# Design review: a minibinder for a bacterial GIY-YIG nuclease family protein

Target, a GIY-YIG nuclease family protein (possibly one domain of it): MNLENHYDDFEVAEILREPYSGRSFPGYEGINLSFNELESIVKNGRPDWKAALQSVKGIYLITDTLTSKRYVGLADGETGIWSRWSDYVASGHGGNAGLRELVKEYPDLAYCRANFRFALLEYRSIHTPSKVIIDREKFWKEILLSRGKEGLNRN

Starting 75-residue minibinder: MLEEIKERLIEALDENGFDKENIYAAVRRSKKTGRIYVDQLEVYDPDADPFDSGYEKHKEDPEVKKIIEKFLKSL

Structure prediction before any mutation:
């Protein structure tokens, strides 16, 4: 086999497969993503991000930077934060009533593209029971006042 | 196919008094066994006190667990 030709093809394919606009995974406590950054990570299947976010359940924060309001959510499924955040990339609102109303008023997901930032508040082993995750989400909803008129949680 | 099953689950919950507008569900297929399961469920009642323990329900709460189990058996 001609390894030099194989290397040339491999290097071109590698460059084309890895978008240079995305950040490497910074550690769970360093996550601070715009919607567009998250979209790029999810749609390109960034291996470092995918491996990390599939490995944990957790409590995440969405901040609306236009209004300073916050949404607190959980991912307690067997496919972790990755699958839950993939729902947000697909819909802009992740299926949540309060966020759905807000996002659907604007075409092409313009509201969330301009205003949403994603972070983790807390992360746990993928083997952590859902009850533990649910209790932690309740704690963060209370501390951050994410329910009520100063927050985005209807749930 | 999983999207259709998810929509049917949401309709089953709606028929049992949980407004479909207030439901998030993730329905998945196990890679190991091929079985369909509910990976995540969040249901809330907009008329309840948001600080009440009954405001939001999840997949293991008895009120919804029974509906989920019946639905999955019907597949």
């Amino acid at each position: 086999m001609n390894l030099e030709n194989h290397y040339d093809d491999f290097e071109v394919a590698e460059i084309l497969r890895e978008p240079y606009s995305g950040r490497s995974f910074p550690g769970y406590e360093g996550i601070n993503l715009s919607f567009n950054e998250l979209e790029s990570i999810v749609k390109n299947g960034r291996p470092d991000w995918k491996a990390a976010l599939q490995s944990v359940k957790g409590i995440y924060l969405i901040t609306d930077t236009l209004t300073s309001k916050r949404y607190v959510g959980l991912a307690d499924g067997e496919t972790g934060i990755w699958s839950r955040w993939s729902d947000y990339v697909a819909s802009g609102h992740g299926g949540n009533a309060g966020l759905r109303e807000l996002v659907k008023e604007y075409p092409d997901l313009a509201y969330c593209r301009a205003n949403f930032r994603f972070a983790l508040l807390e992360y746990r082993s993928i083997h952590t029971p859902s009850k533990v995750i649910i209790d932690r989400e309740k704690f963060w909803k209370e501390i951050l006042l994410s329910r009520g008129k100063e927050g985005l949680n209807r749930n | 196919m999983l999207e259709e099953i998810k929509e049917r689950l949401i309709e089953a919950l709606d028929e049992n008094g949980f407004d479909k507008e207030n439901i998030y569900a993730a329905v998945r297929r196990s890679k190991k066994t091929g079985r369909i399961y509910v990976d995540q469920l969040e249901v809330y009642d907009p008329d309840a006190d948001p600080f009440d323990s009954g405001y939001e329900k999840h997949k293991e709460d008895p009120e919804v667990k029974k509906i989920i189990e019946k639905f999955l058996k019907s597949l």

All structures and binding effects here are predicted by computation, and none has been measured in a laboratory.

## Q40E/Y44M/E56K

On the binder's second strand, Q40 packs against target L74 and hydrogen-bonds to its backbone. In the following loop, Y44 rests on target A97, R154 and N155, while E56 forms a salt bridge with target K141 and a hydrogen bond with N155, close to acidic E137.

Here is the predicted call for Q40E/Y44M/E56K: binding is sharply down. The mutant has no reliable pose. Glutamate cannot donate a hydrogen bond as glutamine does, and K56 would repel target K141, but either explanation is an inference. The starting design remains the parent, the best design so far and the base for further swaps.

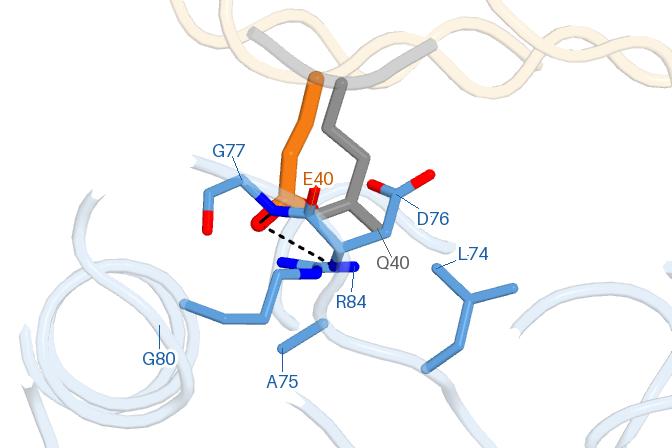
Q40E near target L74, D76 and R84, with the old side chain gray, the new one orange and target residues blue. Each close-up shows one of several predicted models, with close polar atoms joined by dashes; the discussion ignores those that don't recur across predictions.

## D39L/E42D

Both positions lie on the second strand. D39 touches target G77 and hydrogen-bonds to the E78 backbone, and E42 hydrogen-bonds to target N155 near E137.

In this binder, D39L/E42D greatly reduces predicted binding, and the parent stays. No dependable complex emerges. Leucine cannot make the side-chain hydrogen bond of D39, a plausible cost, although the shortening at 42 is not tested separately.

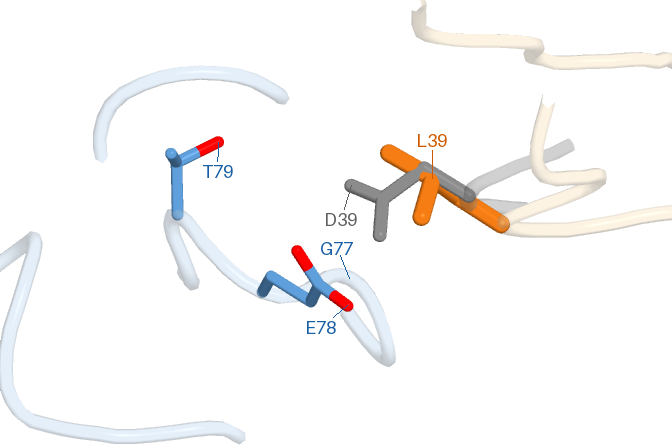
D39L beside target G77, E78 and T79.

## R28N/Y37H/E56D

First-strand R28 grazes target T79 and S83. Second-strand Y37 packs and hydrogen-bonds with target E78, and E56 engages target K141 and N155.

The R28N/Y37H/E56D mutant is a drop, predicted to bind the target worse. N28 and H37 both hydrogen-bond to target E78, but the tyrosine's packing is gone. D56 adds a salt bridge to target R147 while losing the N155 hydrogen bond and staying near E137. The new polar contacts apparently do not repay the losses.

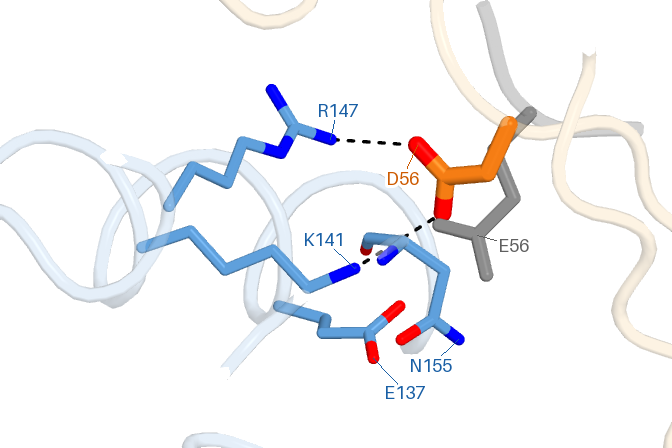
E56D among target E137, K141, R147 and N155.

## Y44N/H58S

These swaps shrink two loop residues: Y44, which covers target A97, R154 and N155, and H58, which lies against target I134.

The binder with Y44N/H58S is predicted to outbind the parent and takes its place. N44 only brushes target A97, and S58 only brushes N155. The binder shifts, giving up the bonds from E21 to target R100 and the packing of Y24 on R84. Binder S30 now hydrogen-bonds to target E78 and Y37 to its backbone, though D39 approaches acidic D76. The smaller side chains may help by allowing this new seating.

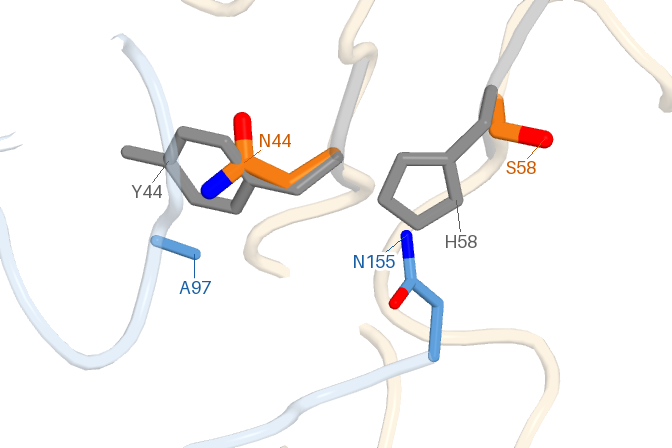
Y44N/H58S near target A97 and N155, with the old binder overlaid on the new pose.

## K31P/E42D/F51W

Loop residue K31 skims target E78. E42 now packs on target G95 and hydrogen-bonds to N155, and loop residue F51 lies against target G148, K149 and R154.

Modelled binding is evaluated for K31P/E42D/F51W, and the swaps help, so all three carry forward. P31 packs against target T79, D42 keeps G95 but releases N155, and W51 covers the same patch as phenylalanine. Binder P50, S53 and E56 gain contacts with target R154, N155 and N96, respectively. A stiffer loop and a broader ring could both contribute. E42D also appears in an earlier losing mutant, so its partner swaps or the pose probably matter.

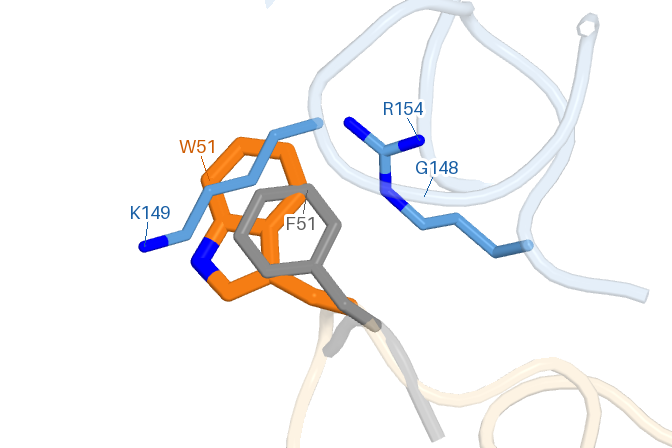
F51W against target G148, K149 and R154.

## R28K/E60K

In this parent, R28 packs on target S83 and forms a salt bridge with D87. Loop residue E60 touches target I134 and sits near acidic D76.

The predicted complex with R28K/E60K is much looser than with the parent, which is retained. No credible pose is found, even though K28 keeps its charge and K60 might have relieved a repulsion. Arginine's reach and hydrogen-bonding geometry may matter, but the reversal at 60 could equally be responsible.

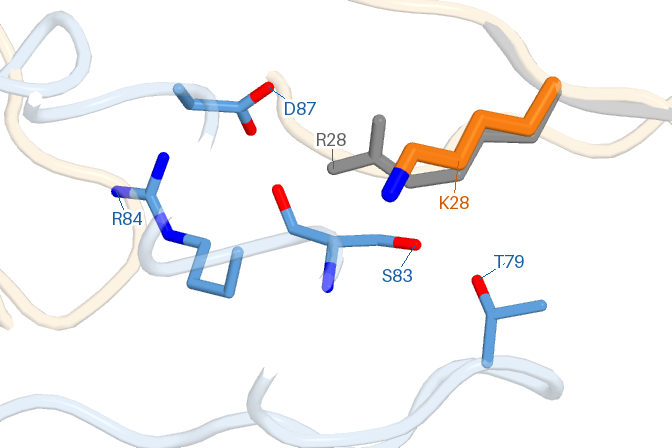
R28K near target S83 and D87, with the mutant overlaid on the parent's pose.

## S30D/Y55R

First-strand S30 hydrogen-bonds to target E78, and loop residue Y55 packs against target A97 and R154.

The predicted call for S30D/Y55R is that binding is far down, so the parent stands. The binder adopts a different pose in which neither new residue holds a lasting contact. Each swap brings a like charge to a former partner, aspartate to target E78 and arginine to target R154, which could explain the displacement.

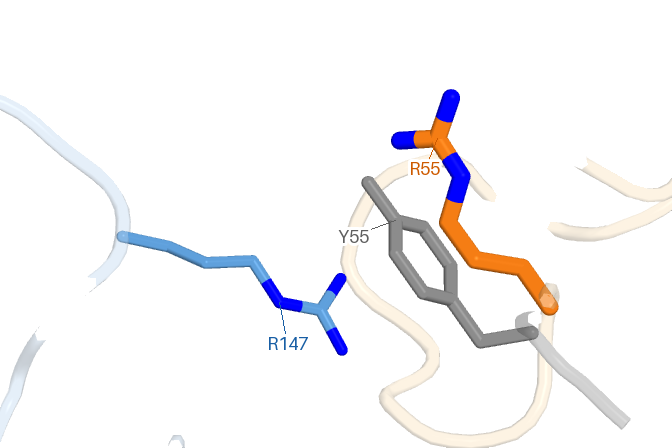
Y55R and target R147, with the old binder overlaid on the new pose.

## E21K/Y37N/S53R

Loop residue E21 no longer has a consistent target partner. Y37 packs on target E78 and bonds to its backbone, and loop residue S53 rests against target N155.

In this binder, E21K/Y37N/S53R severely reduces predicted binding and is set aside. Its placement on the target is uncertain. Asparagine probably cannot replace the tyrosine's surface and reach, and R53 may be too bulky and positive so near target R154.

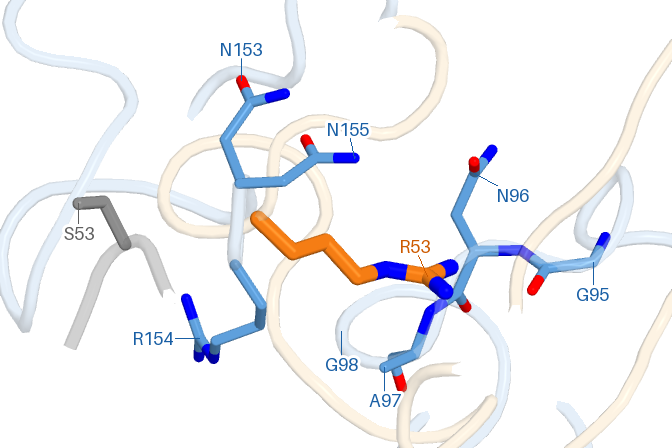
S53R near target N96, R154 and N155, with the mutant overlaid on the parent's pose.

## P50Y/W51F/Y55D

All three loop residues meet target R154: P50 through a backbone hydrogen bond, W51 and Y55 through packing. W51 also covers target G148 and K149, and Y55 touches A97.

The P50Y/W51F/Y55D mutant is a drop, with far weaker predicted binding. The pose shifts: Y50 packs on target R154, F51 keeps only G148, and D55 scarcely reaches N155. Contacts from binder Q40, S53 and E56 also disappear. An acid near target R154 seems a poor substitute for aromatic packing, though losing proline may also reshape the loop.

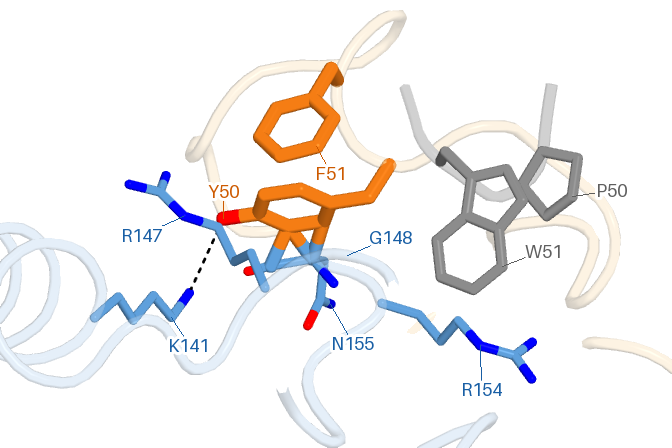
W51F and P50Y near target R147, G148 and R154, with the old binder overlaid on the new pose.

## D52S/E56N

Loop residue D52 makes only glancing contact with target R154. E56 packs across target N96, A97, R154 and N155, hydrogen-bonding to the A97 and R154 backbones.

The binder with D52S/E56N outbinds the parent in the prediction and succeeds it. S52 has no regular partner, while N56 packs on target R154 and N155 and hydrogen-bonds to N155. Binder Q40 trades target R84 for a hydrogen bond to N96, and D42 gains N96 packing and a bond to the A97 backbone. P50 and S53 lose contacts. The shorter, neutral residue at 56 may leave room for the second strand to engage N96 and A97.

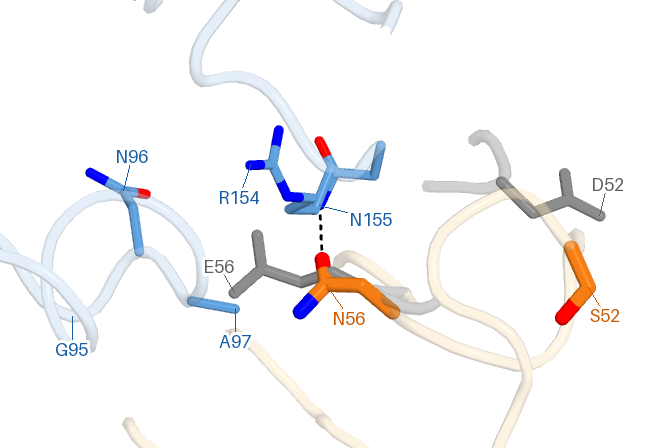
E56N and D52S near target N96, A97, R154 and N155.

## A26K/V43I

First-strand A26 lightly touches target D87, and second-strand V43 has no persistent target contact.

Modelled binding is evaluated for A26K/V43I, and the pair hurts it badly, leaving the parent in place. K26 forms a salt bridge with target D87, binder D39 now sits near that same acid, and I43 still has no steady partner. These contacts do not explain so large a loss.

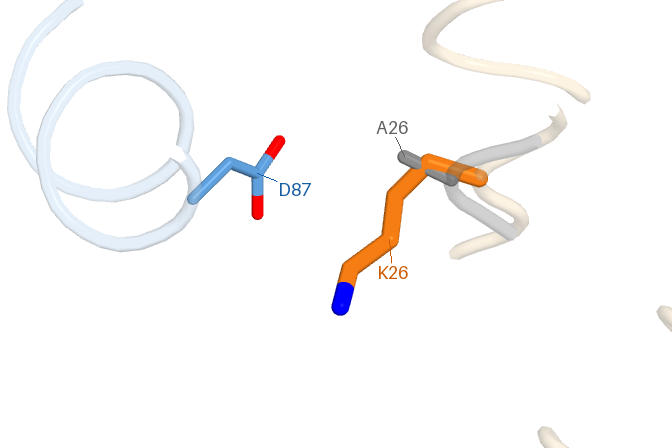
A26K beside target D87.

## D42E/P50K/N56H

D42 packs on target G95 and N96, bonds to the A97 backbone and forms a salt bridge with R100. P50 grazes target R154, and N56 packs on R154 and N155, hydrogen-bonding to the latter.

The complex bearing D42E/P50K/N56H is expected to be far looser than the parent's, and the swaps are discarded. No pose is trustworthy. Larger side chains at 42 and 56 may upset closely fitted hydrogen bonds, while K50 adds positive charge near target R154.

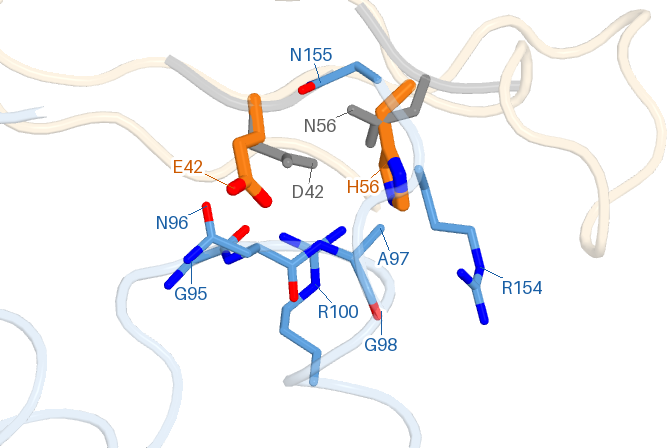
D42E and N56H near target A97, R100 and N155, with the mutant overlaid on the parent's pose.

## A26K/S53P/K57R

A26 again starts in light contact with target D87. In the loop, S53 has no stable partner and K57 skims target N155.

Here is the predicted call for A26K/S53P/K57R: binding is up, and this mutant becomes the parent. K26 packs against target D87 and forms a salt bridge with it, with binder D39 again near that acid. P53 and R57 add no direct contacts, but D42 gains packing on target A97 and N44 hydrogen-bonds to R154, while W51 leaves K149. Proline may steady the loop. Since the same salt bridge forms in A26K/V43I, it cannot alone explain the gain.

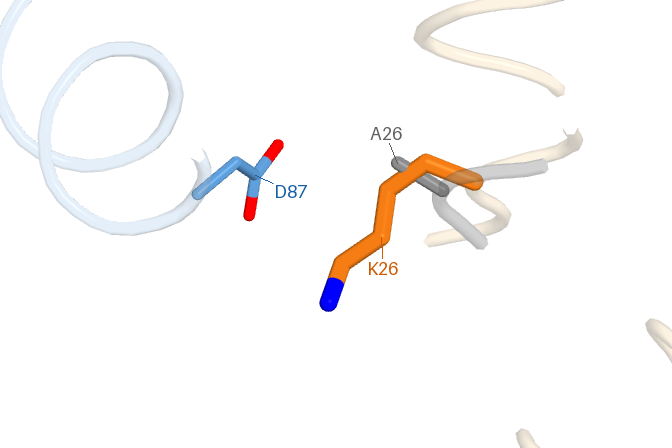
A26K next to target D87.

## N44Y/N56E

These swaps restore two starting residues. N44 packs on target A97 and hydrogen-bonds to R154, and N56 packs on target R154 and N155 and hydrogen-bonds to N155.

In this binder, N44Y/N56E reduces predicted binding, so both asparagines stay. Y44 packs on target A97 and R100, E56 engages A97 and N155, and binder W51 and Y55 gain packing. However, Q40 and D42 lose target N96, and D42 loses its bond to the A97 backbone. This supports the inference that larger residues here compete with the second strand for the same target loop.

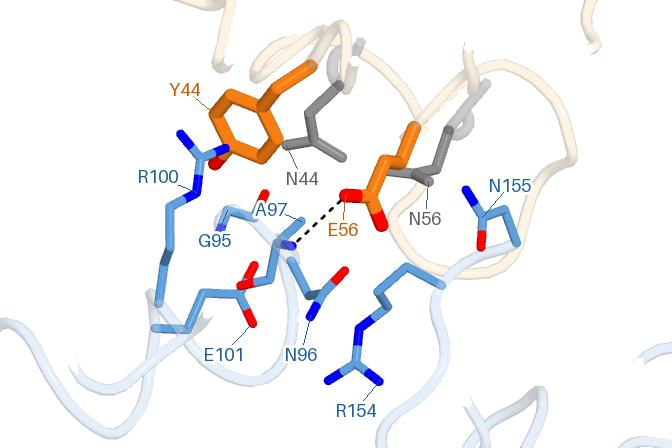
N56E and N44Y around target N96, A97, R100 and N155.

## Y37E/S58D

Y37 lies across target G77 and E78 and hydrogen-bonds to the E78 backbone. S58 has only a faint contact with target N155.

The Y37E/S58D mutant is a drop, predicted to bind much worse, and it yields no convincing pose. E37 removes the ring and would put an acid against target E78. Histidine and asparagine at 37 also accompany losses, suggesting that tyrosine matters, though no mutant changes it alone.

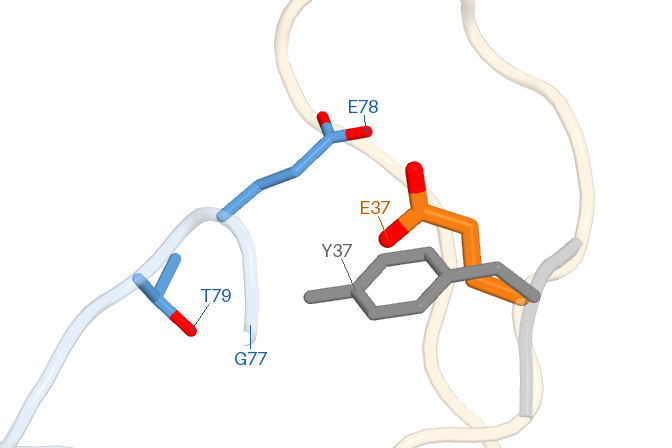
Y37E beside target G77, E78 and T79, with the mutant overlaid on the parent's pose.

## P50Y/R57Q

The P50 backbone now hydrogen-bonds to target R147, and R57 just reaches target N155.

The binder with P50Y/R57Q is predicted to underperform the parent by a wide margin and is not kept. Y50 and W51 pack on target K149, but the R147 bond is lost and Q57 has no steady partner. Binder Q40 and D42 lose target N96, and D42 also leaves G95. Every mutant that replaces P50 fares poorly, perhaps because proline shapes this loop.

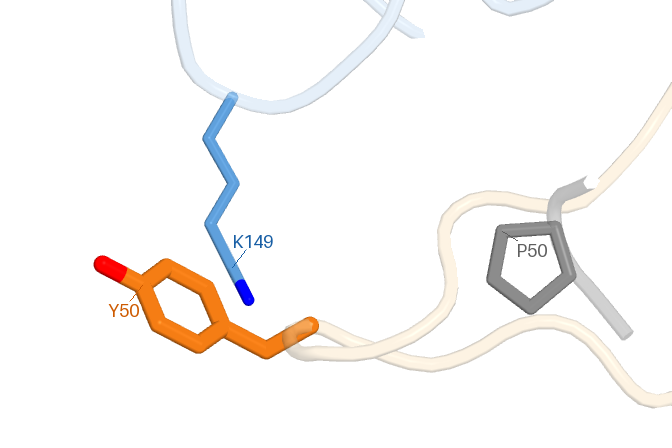
P50Y near target K149, with the old binder overlaid on the new pose.

## The resulting design

The best design is the A26K/S53P/K57R mutant, which carries A26K/K31P/E42D/Y44N/F51W/D52S/S53P/E56N/K57R/H58S relative to the start. It is predicted to bind far better than the starting design, and its interface is modelled with confidence.

Final sequence: MLEEIKERLIEALDENGFDKENIYAKVRRSPKTGRIYVDQLDVNDPDADPWSPGYNRSKEDPEVKKIIEKFLKSL

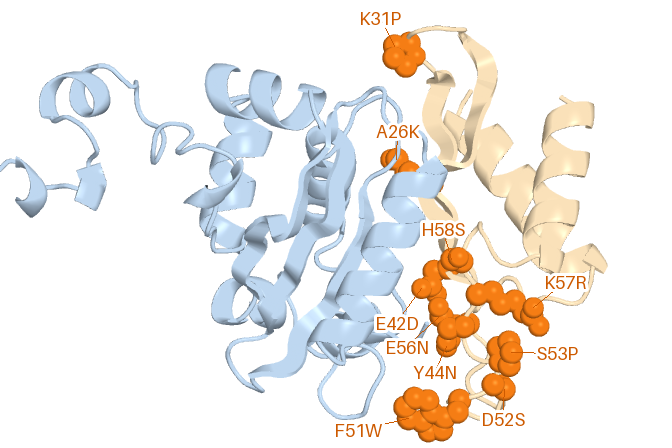
The whole final complex, with the target pale blue, the binder pale orange and side chains that differ from the start as orange spheres.

## What the predictions favor

Every mutant combines swaps, so individual preferences remain inferences.

On the target's acidic side, the predictions favor long basic residues, K26 and R28, facing D87, with K59 pairing with D76. The target loop from G77 to T79 suits a small hydrogen-bond donor at binder position 30, proline at 31, tyrosine at 37 and a polar D39 that bonds to its backbone.

The target stretch from G94 to R100 takes packing from binder Y24, a hydrogen bond from Q40, and a short acid at 42 that reaches both the A97 backbone and R100. Compact, neutral amides at 44 and 56 appear to leave room for these contacts while bonding to target R154 and N155. Near target R147, G148 and R154, the predictions favor P50 and the aromatic W51 and Y55.

Avoid acids facing target E78, added positive charge near target R154, bulkier residues at binder positions 42, 44 and 56, and the loss of R28, Y37 or P50. A new salt bridge is not enough to justify a swap, so check that the second strand keeps its hold on target N96 and A97.